# Varying a minibinder against a bacterial four helix bundle protein

The target is a four helix bundle protein from bacteria.

Target sequence: MKFKYEDLEIWQLSLRLIKVVHELLKKLPSDEKYDLVSQGKRAIVSVALNIAEGSGRHTSKDFSAFVNRAVTSLLEVDAVLKIAIVLGYLTQADCVSASSLIEREYFKLVAFDKSLRKNPKRPHNKM

Starting binder sequence: MEIRAIEFLGWNITEKEISESEAGEIIEEFEVKAVYTTENYYYIPLEKETEDGEYINVLLEIEK

Predicted complex (target, then binder):
């Protein structure tokens, strides 16, 4: 069975981000395994999980709340990467691909949230 | 140059690659809400109210 959220581009992009971010976090020292690495992995997975959970809600208002949580988690990922750069674990060059995908996901999530709030009723074709 | 149009209608998200001509038509038809410039892309959120009183939101992603 294939669920409707699987067709959402914001979901598919979050999976690409999970892969890219996990590869970047492998470059951090083992001292960070339970700190920055753990926090970054949790945050990027939360982006995807909030999209999936929101898609199962009954109203646009409820879905919007999860989209906002996805945005917040995405910003947390960006912050983790920037902290890793400050601490010397990564360079800005290491993060170019991830930063680009984070920007794309951010703008899409913000636009999706506006669409949910502007059209408060769930569409006739259910997801 | 690649241009993608991501259309949002409530819960529905549809996206496709479009031509410069099609992007121009969208910009003329929809209300431009902002223009964001990043290192590799322009992002242009647009909005139009349908005759049914719903809103269509479009995000243009334009490769620099």
């Amino acid at each position: 069975m294939k669920f409707k959220y699987e067709d959402l581009e914001i979901w598919q992009l979050s999976l690409r981000l999970i892969k890219v971010v996990h590869e970047l976090l492998k470059k951090l020292p083992s001292d960070e395994k339970y700190d920055l690495v753990s926090q970054g992995k949790r945050a990027i997975v939360s982006v995807a999980l909030n999209i999936a959970e929101g898609s199962g809600r009954h109203t646009s208002k409820d879905f919007s709340a999860f989209v906002n949580r996805a945005v917040t988690s995405l910003l947390e990922v960006d912050a983790v990467l920037k902290i890793a750069i400050v601490l010397g674990y990564l360079t800005q060059a290491d993060c170019v691909s991830a930063s680009s995908l984070i920007e794309r996901e951010y703008f899409k999530l913000v636009a999706f949230d506006k669409s949910l709030r502007k059209n408060p009723k769930r569409p006739h074709n259910k997801m | 140059m690649e241009i993608r149009a991501i259309e949002f209608l409530g819960w529905n998200i549809t996206e496709k690659e479009i031509s410069e001509s099609e992007a121009g038509e969208i910009i003329e038809e929809f209300e431009v809400k902002a223009v964001y410039t990043t290192e590799n892309y322009y992002y242009i959120p647009l909005e139009k109210e349908t005759e049914d009183g719903e809103y269509i939101n479009v995000l243009l992603e334009i490769e620099k």

All structures and binding effects described here are computed, and none has been tested by experiment.

## Along the target's helix, from Val96 to Lys118

The starting design is the first template, and its first variant has methionine in place of Phe8 and tyrosine in place of Asn57. Phe8 rests against the target's Lys108, Ala111, Phe112 and Ser115, while Asn57 grazes target Lys114, Ser115 and Lys118. The variant is a poorer predicted binder and is dropped. Tyr57 presses closer to those neighbors, but Met8 retains only Ala111 and Phe112, and the binder's Glu47 loses its salt bridge to target Lys118. Losing the broad ring may matter, though either mutation could be responsible.

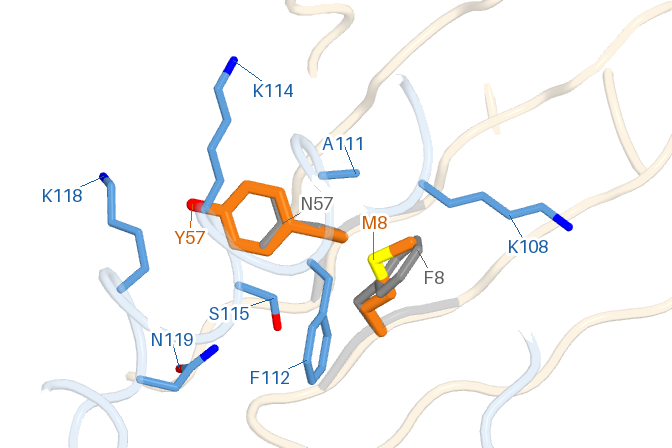
Methionine in place of Phe8 and tyrosine in place of Asn57 near target Ala111, Phe112, Ser115 and Lys118, with old side chains gray, new ones orange and target residues blue. Each close-up shows one of several predicted models, with close polar atoms joined by dashes; the description keeps to bonds found in a majority of the models.

Next comes glutamine in place of Glu39, a binder loop residue with no lasting target contact. This is predicted to strengthen binding, and the variant becomes the template. Gln39 only brushes the target's Val96 and Glu103, while the binder's Asn40 gains a hydrogen bond to target Ser100 and its Tyr41 meets target Arg104. Removing a negative charge near Glu103 plausibly lets the loop settle closer.

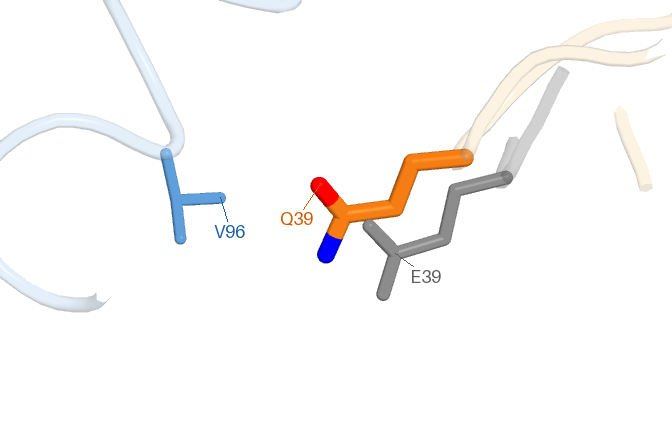
Glutamine in place of Glu39, with target Val96.

Threonine in place of Ile6, which leans on target Lys108, is paired with histidine in place of Asn40, the partner of target Ser100. Predicted binding is essentially unchanged, so the template stays. Thr6 hardly reaches Lys108 and His40 finds no steady partner. New contacts elsewhere may compensate, including a salt bridge from the binder's Glu15 to target Arg104.

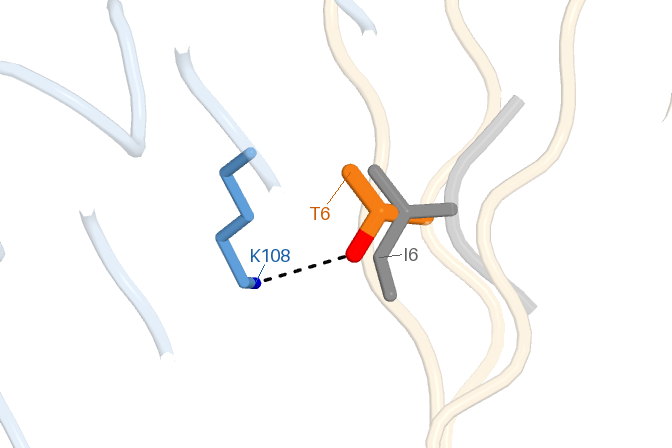
Threonine in place of Ile6, beside target Lys108.

The following variant has aspartate in place of Glu54 and valine in place of Asn57. Glu54 makes no regular target contact, and in this template Asn57 hydrogen-bonds to the backbone of target Ala111. The result is a large predicted gain, and both mutations are carried forward. Val57 nestles against the target's Ala111, Lys114 and Ser115, while Asp54 skims target Asn119. Valine favors strands and offers a compact nonpolar surface, which may suit this spot, but its contribution cannot be separated from the aspartate's.

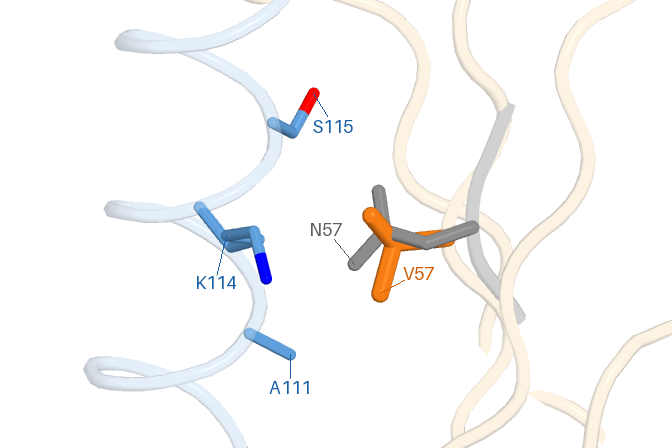
Valine in place of Asn57, facing target Ala111, Lys114 and Ser115.

## The binder's first two strands

Serine in place of Phe8 removes the ring lying against the target's Lys108, Ala111 and Phe112. By the model, this variant is much less likely to bind, and it is discarded. Ser8 makes only glancing contact with target Ala111, Phe112 and Ser115. A small polar side chain probably leaves this largely nonpolar patch uncovered.

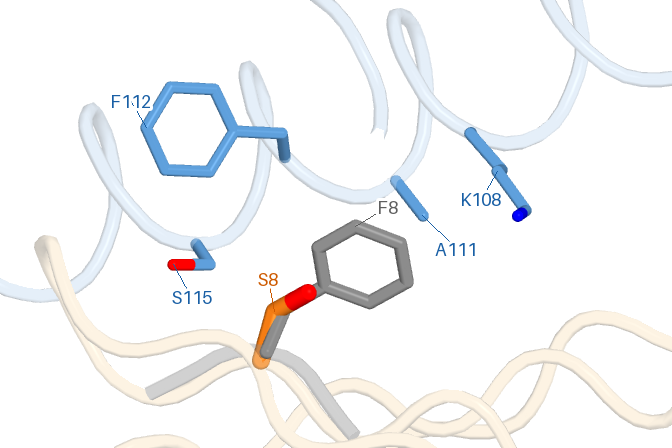
Serine in place of Phe8, near target Lys108, Ala111, Phe112 and Ser115.

Lysine in place of Glu15 reverses a charge that forms a salt bridge with target Lys108 but also lies against the like-charged target Glu9. The mutation is predicted to diminish binding sharply, so Glu15 stays. The variant cannot be placed reliably on the target, leaving no new contacts to read. Attraction to Lys108 presumably matters more than repulsion from Glu9.

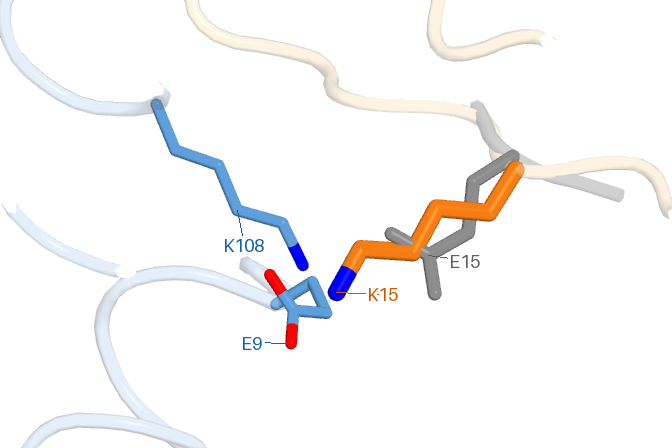
Lysine in place of Glu15, laid onto the template's pose beside target Glu9 and Lys108.

## Binder position 55 and the end of the target's helix

One variant combines glutamine in place of Lys33, glutamate in place of Gln39, histidine in place of Asn40 and isoleucine in place of Tyr55. Lys33 has no stable target contact, and Gln39 and Asn40 graze target Val96 and Ser100, respectively. Tyr55 lies against target Lys118 and makes a backbone hydrogen bond to target Asn119. This is a far poorer predicted binder and is set aside. Ile55 keeps the tyrosine's contacts, while the other new residues touch the target only lightly. The negative charge restored near target Glu103 is a suspect, since removing it helped earlier.

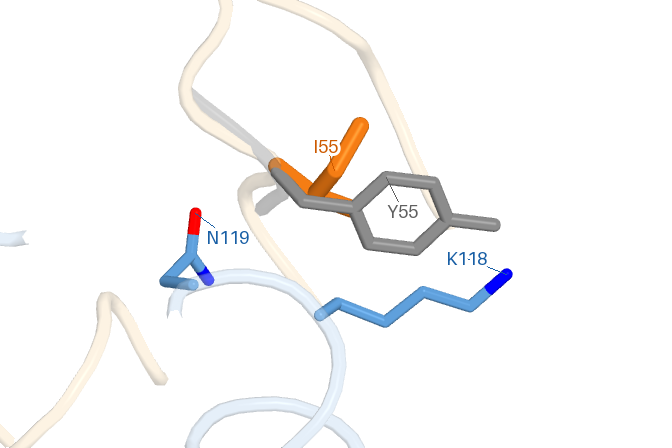
Isoleucine in place of Tyr55, with target Lys118 and Asn119.

Another has tyrosine in place of Phe8, histidine in place of Leu9, tyrosine in place of Asn12 and tryptophan in place of Tyr55. Phe8 and Tyr55 hold the contacts already described, Leu9 brushes target Ser115 and Asn119, and Asn12 brushes target Lys126. The set is predicted to weaken binding and is not kept. Trp55 preserves its predecessor's contacts, and His9 and Tyr12 offer little. Tyr8 shifts from target Lys108 toward Ser115, and the binder's Ile6 and Glu15 also let go of Lys108, which may explain the decline.

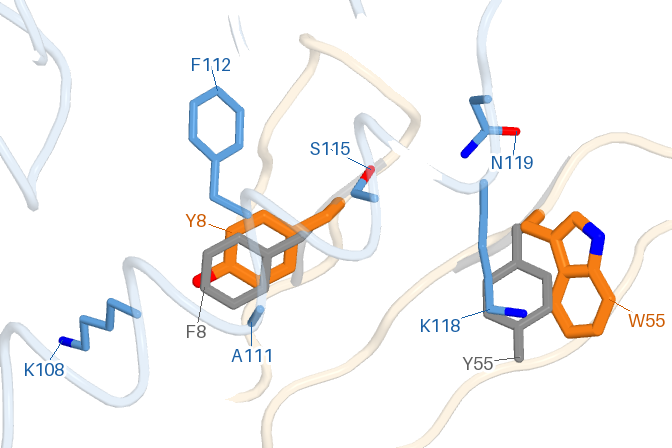
Tyrosine in place of Phe8 and tryptophan in place of Tyr55, near target Lys108, Phe112, Lys118 and Asn119.

Lysine in place of Glu2 comes with threonine in place of Ile6, serine in place of Glu47 and threonine in place of Tyr55. Glu2 has no consistent partner, Ile6 leans on target Lys108, Glu47 forms a salt bridge with target Lys114, and Tyr55 meets target Lys118 and Asn119. The outcome is a predicted loss, and the template stands. Lys2 stays unengaged, Thr6 hydrogen-bonds to Lys108, and Thr55 keeps the old contacts. Ser47 scarcely reaches Lys114, making the missing salt bridge one possible cause.

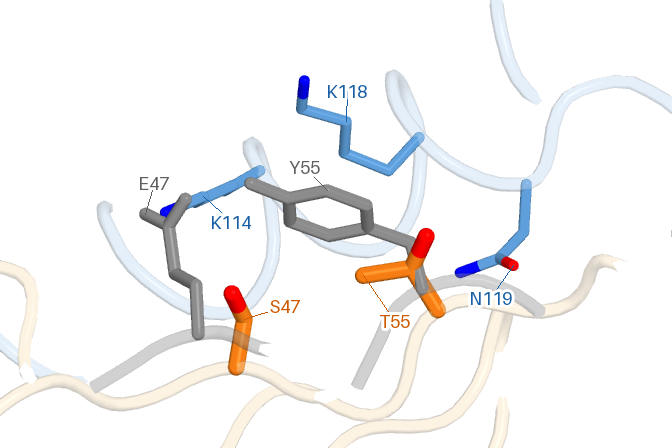
Threonine in place of Tyr55 and serine in place of Glu47, with target Lys114, Lys118 and Asn119.

## The surface around target Arg104 and the interface margins

The next variant carries histidine in place of Asn40, phenylalanine in place of both Tyr41 and Tyr43, and isoleucine in place of Tyr55. Asn40 skims target Ser100, Tyr41 hydrogen-bonds to target Arg104, Tyr43 rests on target Arg104 and Phe107, and Tyr55 again meets target Lys118 and Asn119. The combination is predicted to boost binding and becomes the template.

His40 now lies against the target's Val96, Ser99, Ser100 and Glu103, hydrogen-bonding to Ser99 and, through the backbone, to Glu103. Phe41 covers Ser100 and Arg104, Phe43 extends its reach to Glu103, and Ile55 keeps the same partners. His40 made little contact in earlier variants, so its fit may depend on the neighboring rings losing their hydroxyls. No single mutation can be credited.

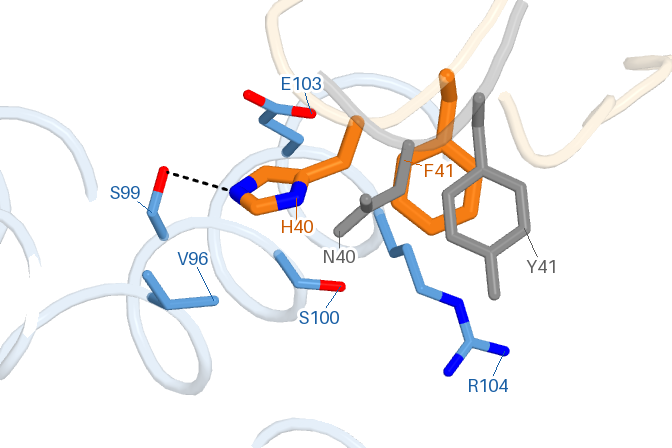
Histidine in place of Asn40 and phenylalanine in place of Tyr41, beside target Val96, Ser99, Ser100, Glu103 and Arg104.

Lysine in place of Asn12 alters a binder residue that just reaches target Arg122. The variant is about as likely to bind, by the model, and is not adopted. Lys12 touches Met127 at the target's very end, where a probably mobile tail may offer little support.

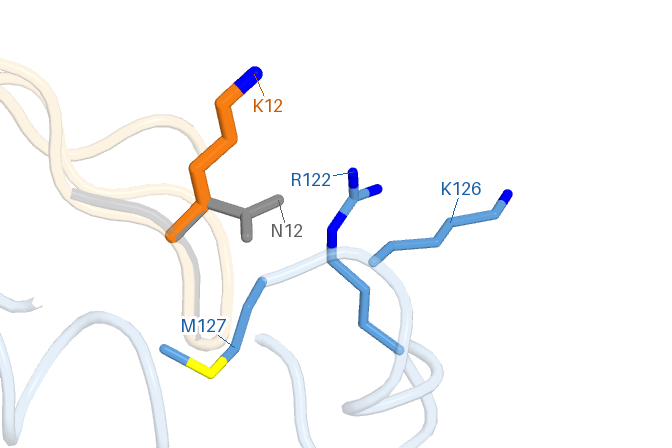
Lysine in place of Asn12, near target Arg122, Lys126 and Met127.

Leucine in place of Glu15 is tried with aspartate in place of Glu47. Glu15 now forms salt bridges with target Arg104 and Lys108, and Glu47 with target Lys114 and Lys118. The pair is predicted to weaken binding severely, and both glutamates remain. No dependable binding geometry emerges. Leucine cannot pair with a positive charge and aspartate has a shorter reach, so either anchor, or both, may have failed.

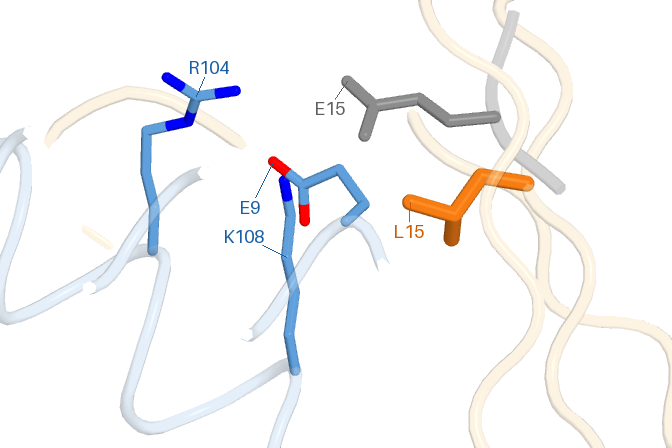
Leucine in place of Glu15, laid onto the template's pose with target Glu9, Arg104 and Lys108.

Isoleucine in place of Pro45 changes a binder strand residue without a regular target partner. There is no clear predicted gain or loss, and proline stays. Ile45 reaches target Lys114, while the backbone hydrogen bond between the binder's Gln39 and target Glu103 disappears. These changes may offset each other.

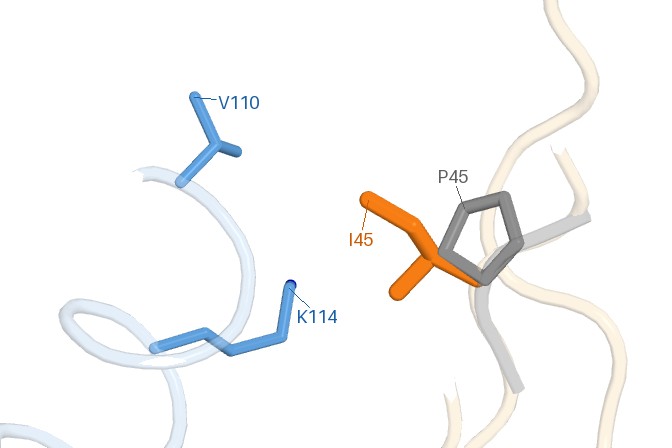
Isoleucine in place of Pro45, near target Val110 and Lys114.

Methionine in place of Phe41 takes away the ring over target Ser100 and Arg104. This variant is less likely to bind, by the model, and is dropped. Met41 makes no lasting contact, and the binder's Glu15 loses its bridge to Arg104. A flat ring may support the arginine in a way that a flexible chain cannot.

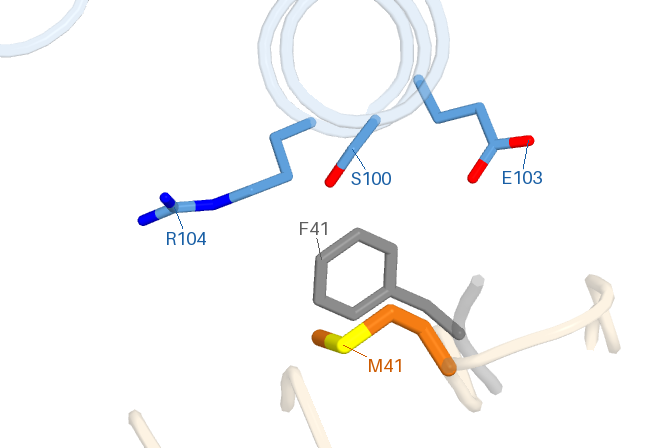
Methionine in place of Phe41, with target Ser100, Glu103 and Arg104.

A broader variant has glutamate in place of Ile13, leucine in place of Glu15, arginine in place of Gln39 and isoleucine in place of Phe43. Ile13 sits against the target's Leu8, Ile10 and Phe112, and Glu15 bridges to target Arg104 and Lys108. Gln39 has its backbone bond to target Glu103, and Phe43 spans target Glu103, Arg104 and Phe107. A large predicted loss follows, leaving the template as it is.

Glu13 hydrogen-bonds to the backbone of target Glu9 but abandons Ile10 and Phe112. Leu15 forms no salt bridges, Arg39 moves onto target Val96, and Ile43 retains only Phe107. Blame cannot be apportioned, although every variant lacking Glu15 has been a much poorer predicted binder.

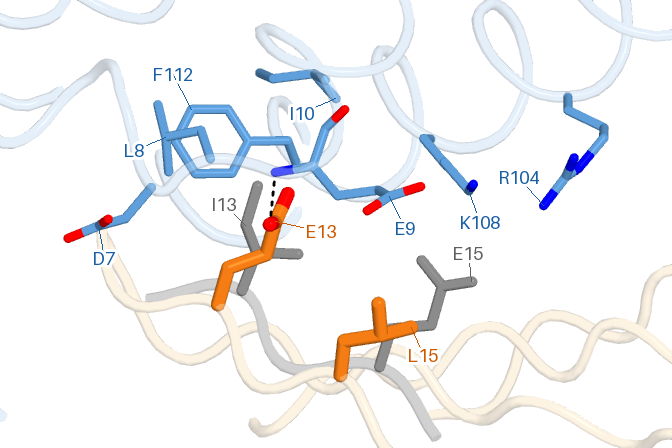
Glutamate in place of Ile13 and leucine in place of Glu15, near target Leu8, Glu9, Ile10, Arg104, Lys108 and Phe112.

## The binder's loops and flanking strands

Proline in place of Glu51 affects a loop residue with no steady hold on the target. Predicted binding stays level, and the mutation is not retained. Pro51 also makes no contact, and the loop apparently tolerates its rigidity.

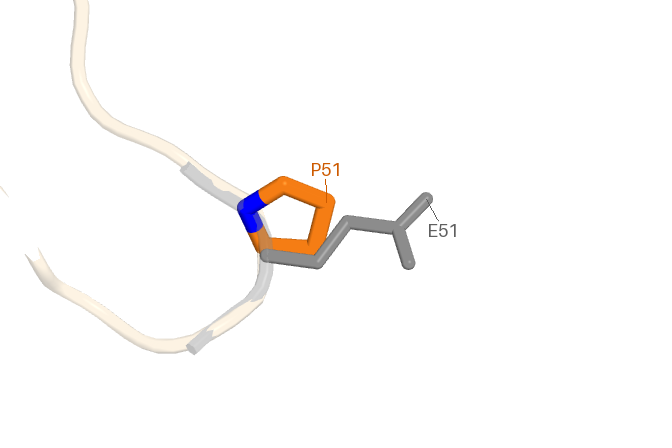
Proline in place of Glu51, with no target residue close enough to draw.

Glycine in place of Ala34 trims another loop residue that does not engage the target. The variant is an equally good predicted binder, so alanine stays. Gly34 likewise finds no partner, suggesting that the methyl group matters little here.

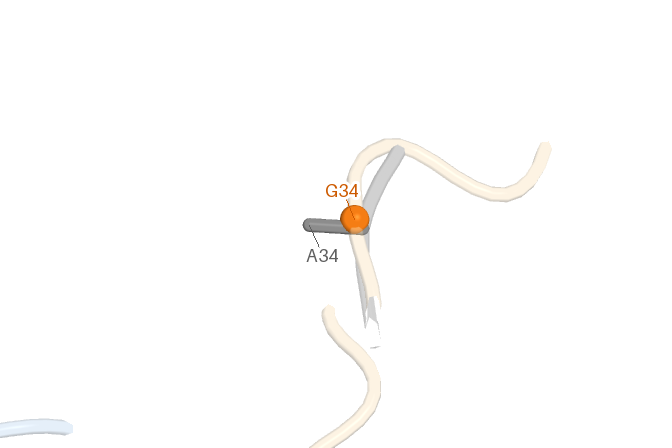
Glycine in place of Ala34, with no target residue within drawing range.

Arginine in place of Phe41 accompanies leucine in place of Ile55. Phe41 covers target Ser100 and Arg104, while Ile55 meets target Lys118 and Asn119. The pair is predicted to diminish binding and is rejected. Leu55 keeps the same contacts. Arg41 hydrogen-bonds to Ser100 but brings a positive charge against Arg104, so repulsion and the missing ring are the likelier causes.

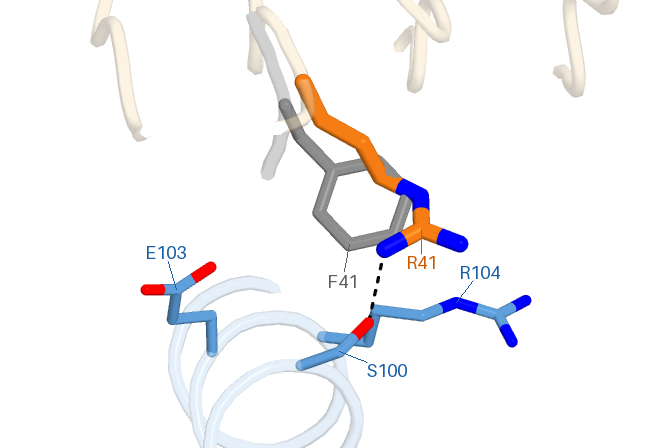
Arginine in place of Phe41, beside target Ser100, Glu103 and Arg104.

## The whole interface

The best design is the last template, which differs from the start by Gln39, His40, Phe41, Phe43, Asp54, Ile55 and Val57. It is a far better predicted binder, and its interface is modeled with confidence.

Final binder sequence: MEIRAIEFLGWNITEKEISESEAGEIIEEFEVKAVYTTQHFYFIPLEKETEDGDIIVVLLEIEK

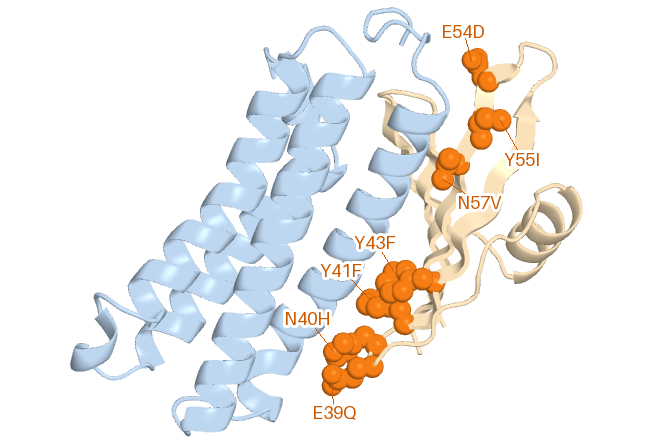
The final complex, with the target pale blue, the binder pale orange and side chains that differ from the start as orange spheres.

The predictions favor nonpolar cover along the target's helix. The binder's Phe8 lies over target Lys108, Ala111 and Phe112, and its Phe41 and Phe43 flank target Arg104. The binder's Ile13 meets target Leu8, Ile10 and Phe112, and its compact Val57 meets target Ala111 and Ser115. The binder's Trp11 contacts target Phe63 and Leu116 and hydrogen-bonds to target Ser60, although its importance is never tested by mutation.

Acidic side chains appear to suit the target's positive charges. The evidence is strongest for the binder's Glu15, facing target Arg104 and Lys108, and less direct for its Glu47, facing target Lys114 and Lys118. In the final model, the binder's Asp54 also pairs with target Arg122, and its Glu61 with target Arg104. Near target Glu103, the predictions favor neutral Gln39 on the binder, with His40 fitting well alongside the phenylalanines. Binder position 55 keeps its contacts with varied side chains, and positions 12, 34, 45 and 51 tolerate the mutations tried.

In the binder, the predictions argue against shrinking Phe8 to a polar residue, removing or reversing the charge of Glu15, placing an acid at position 39, and exchanging the ring at position 41 for a flexible or positively charged chain.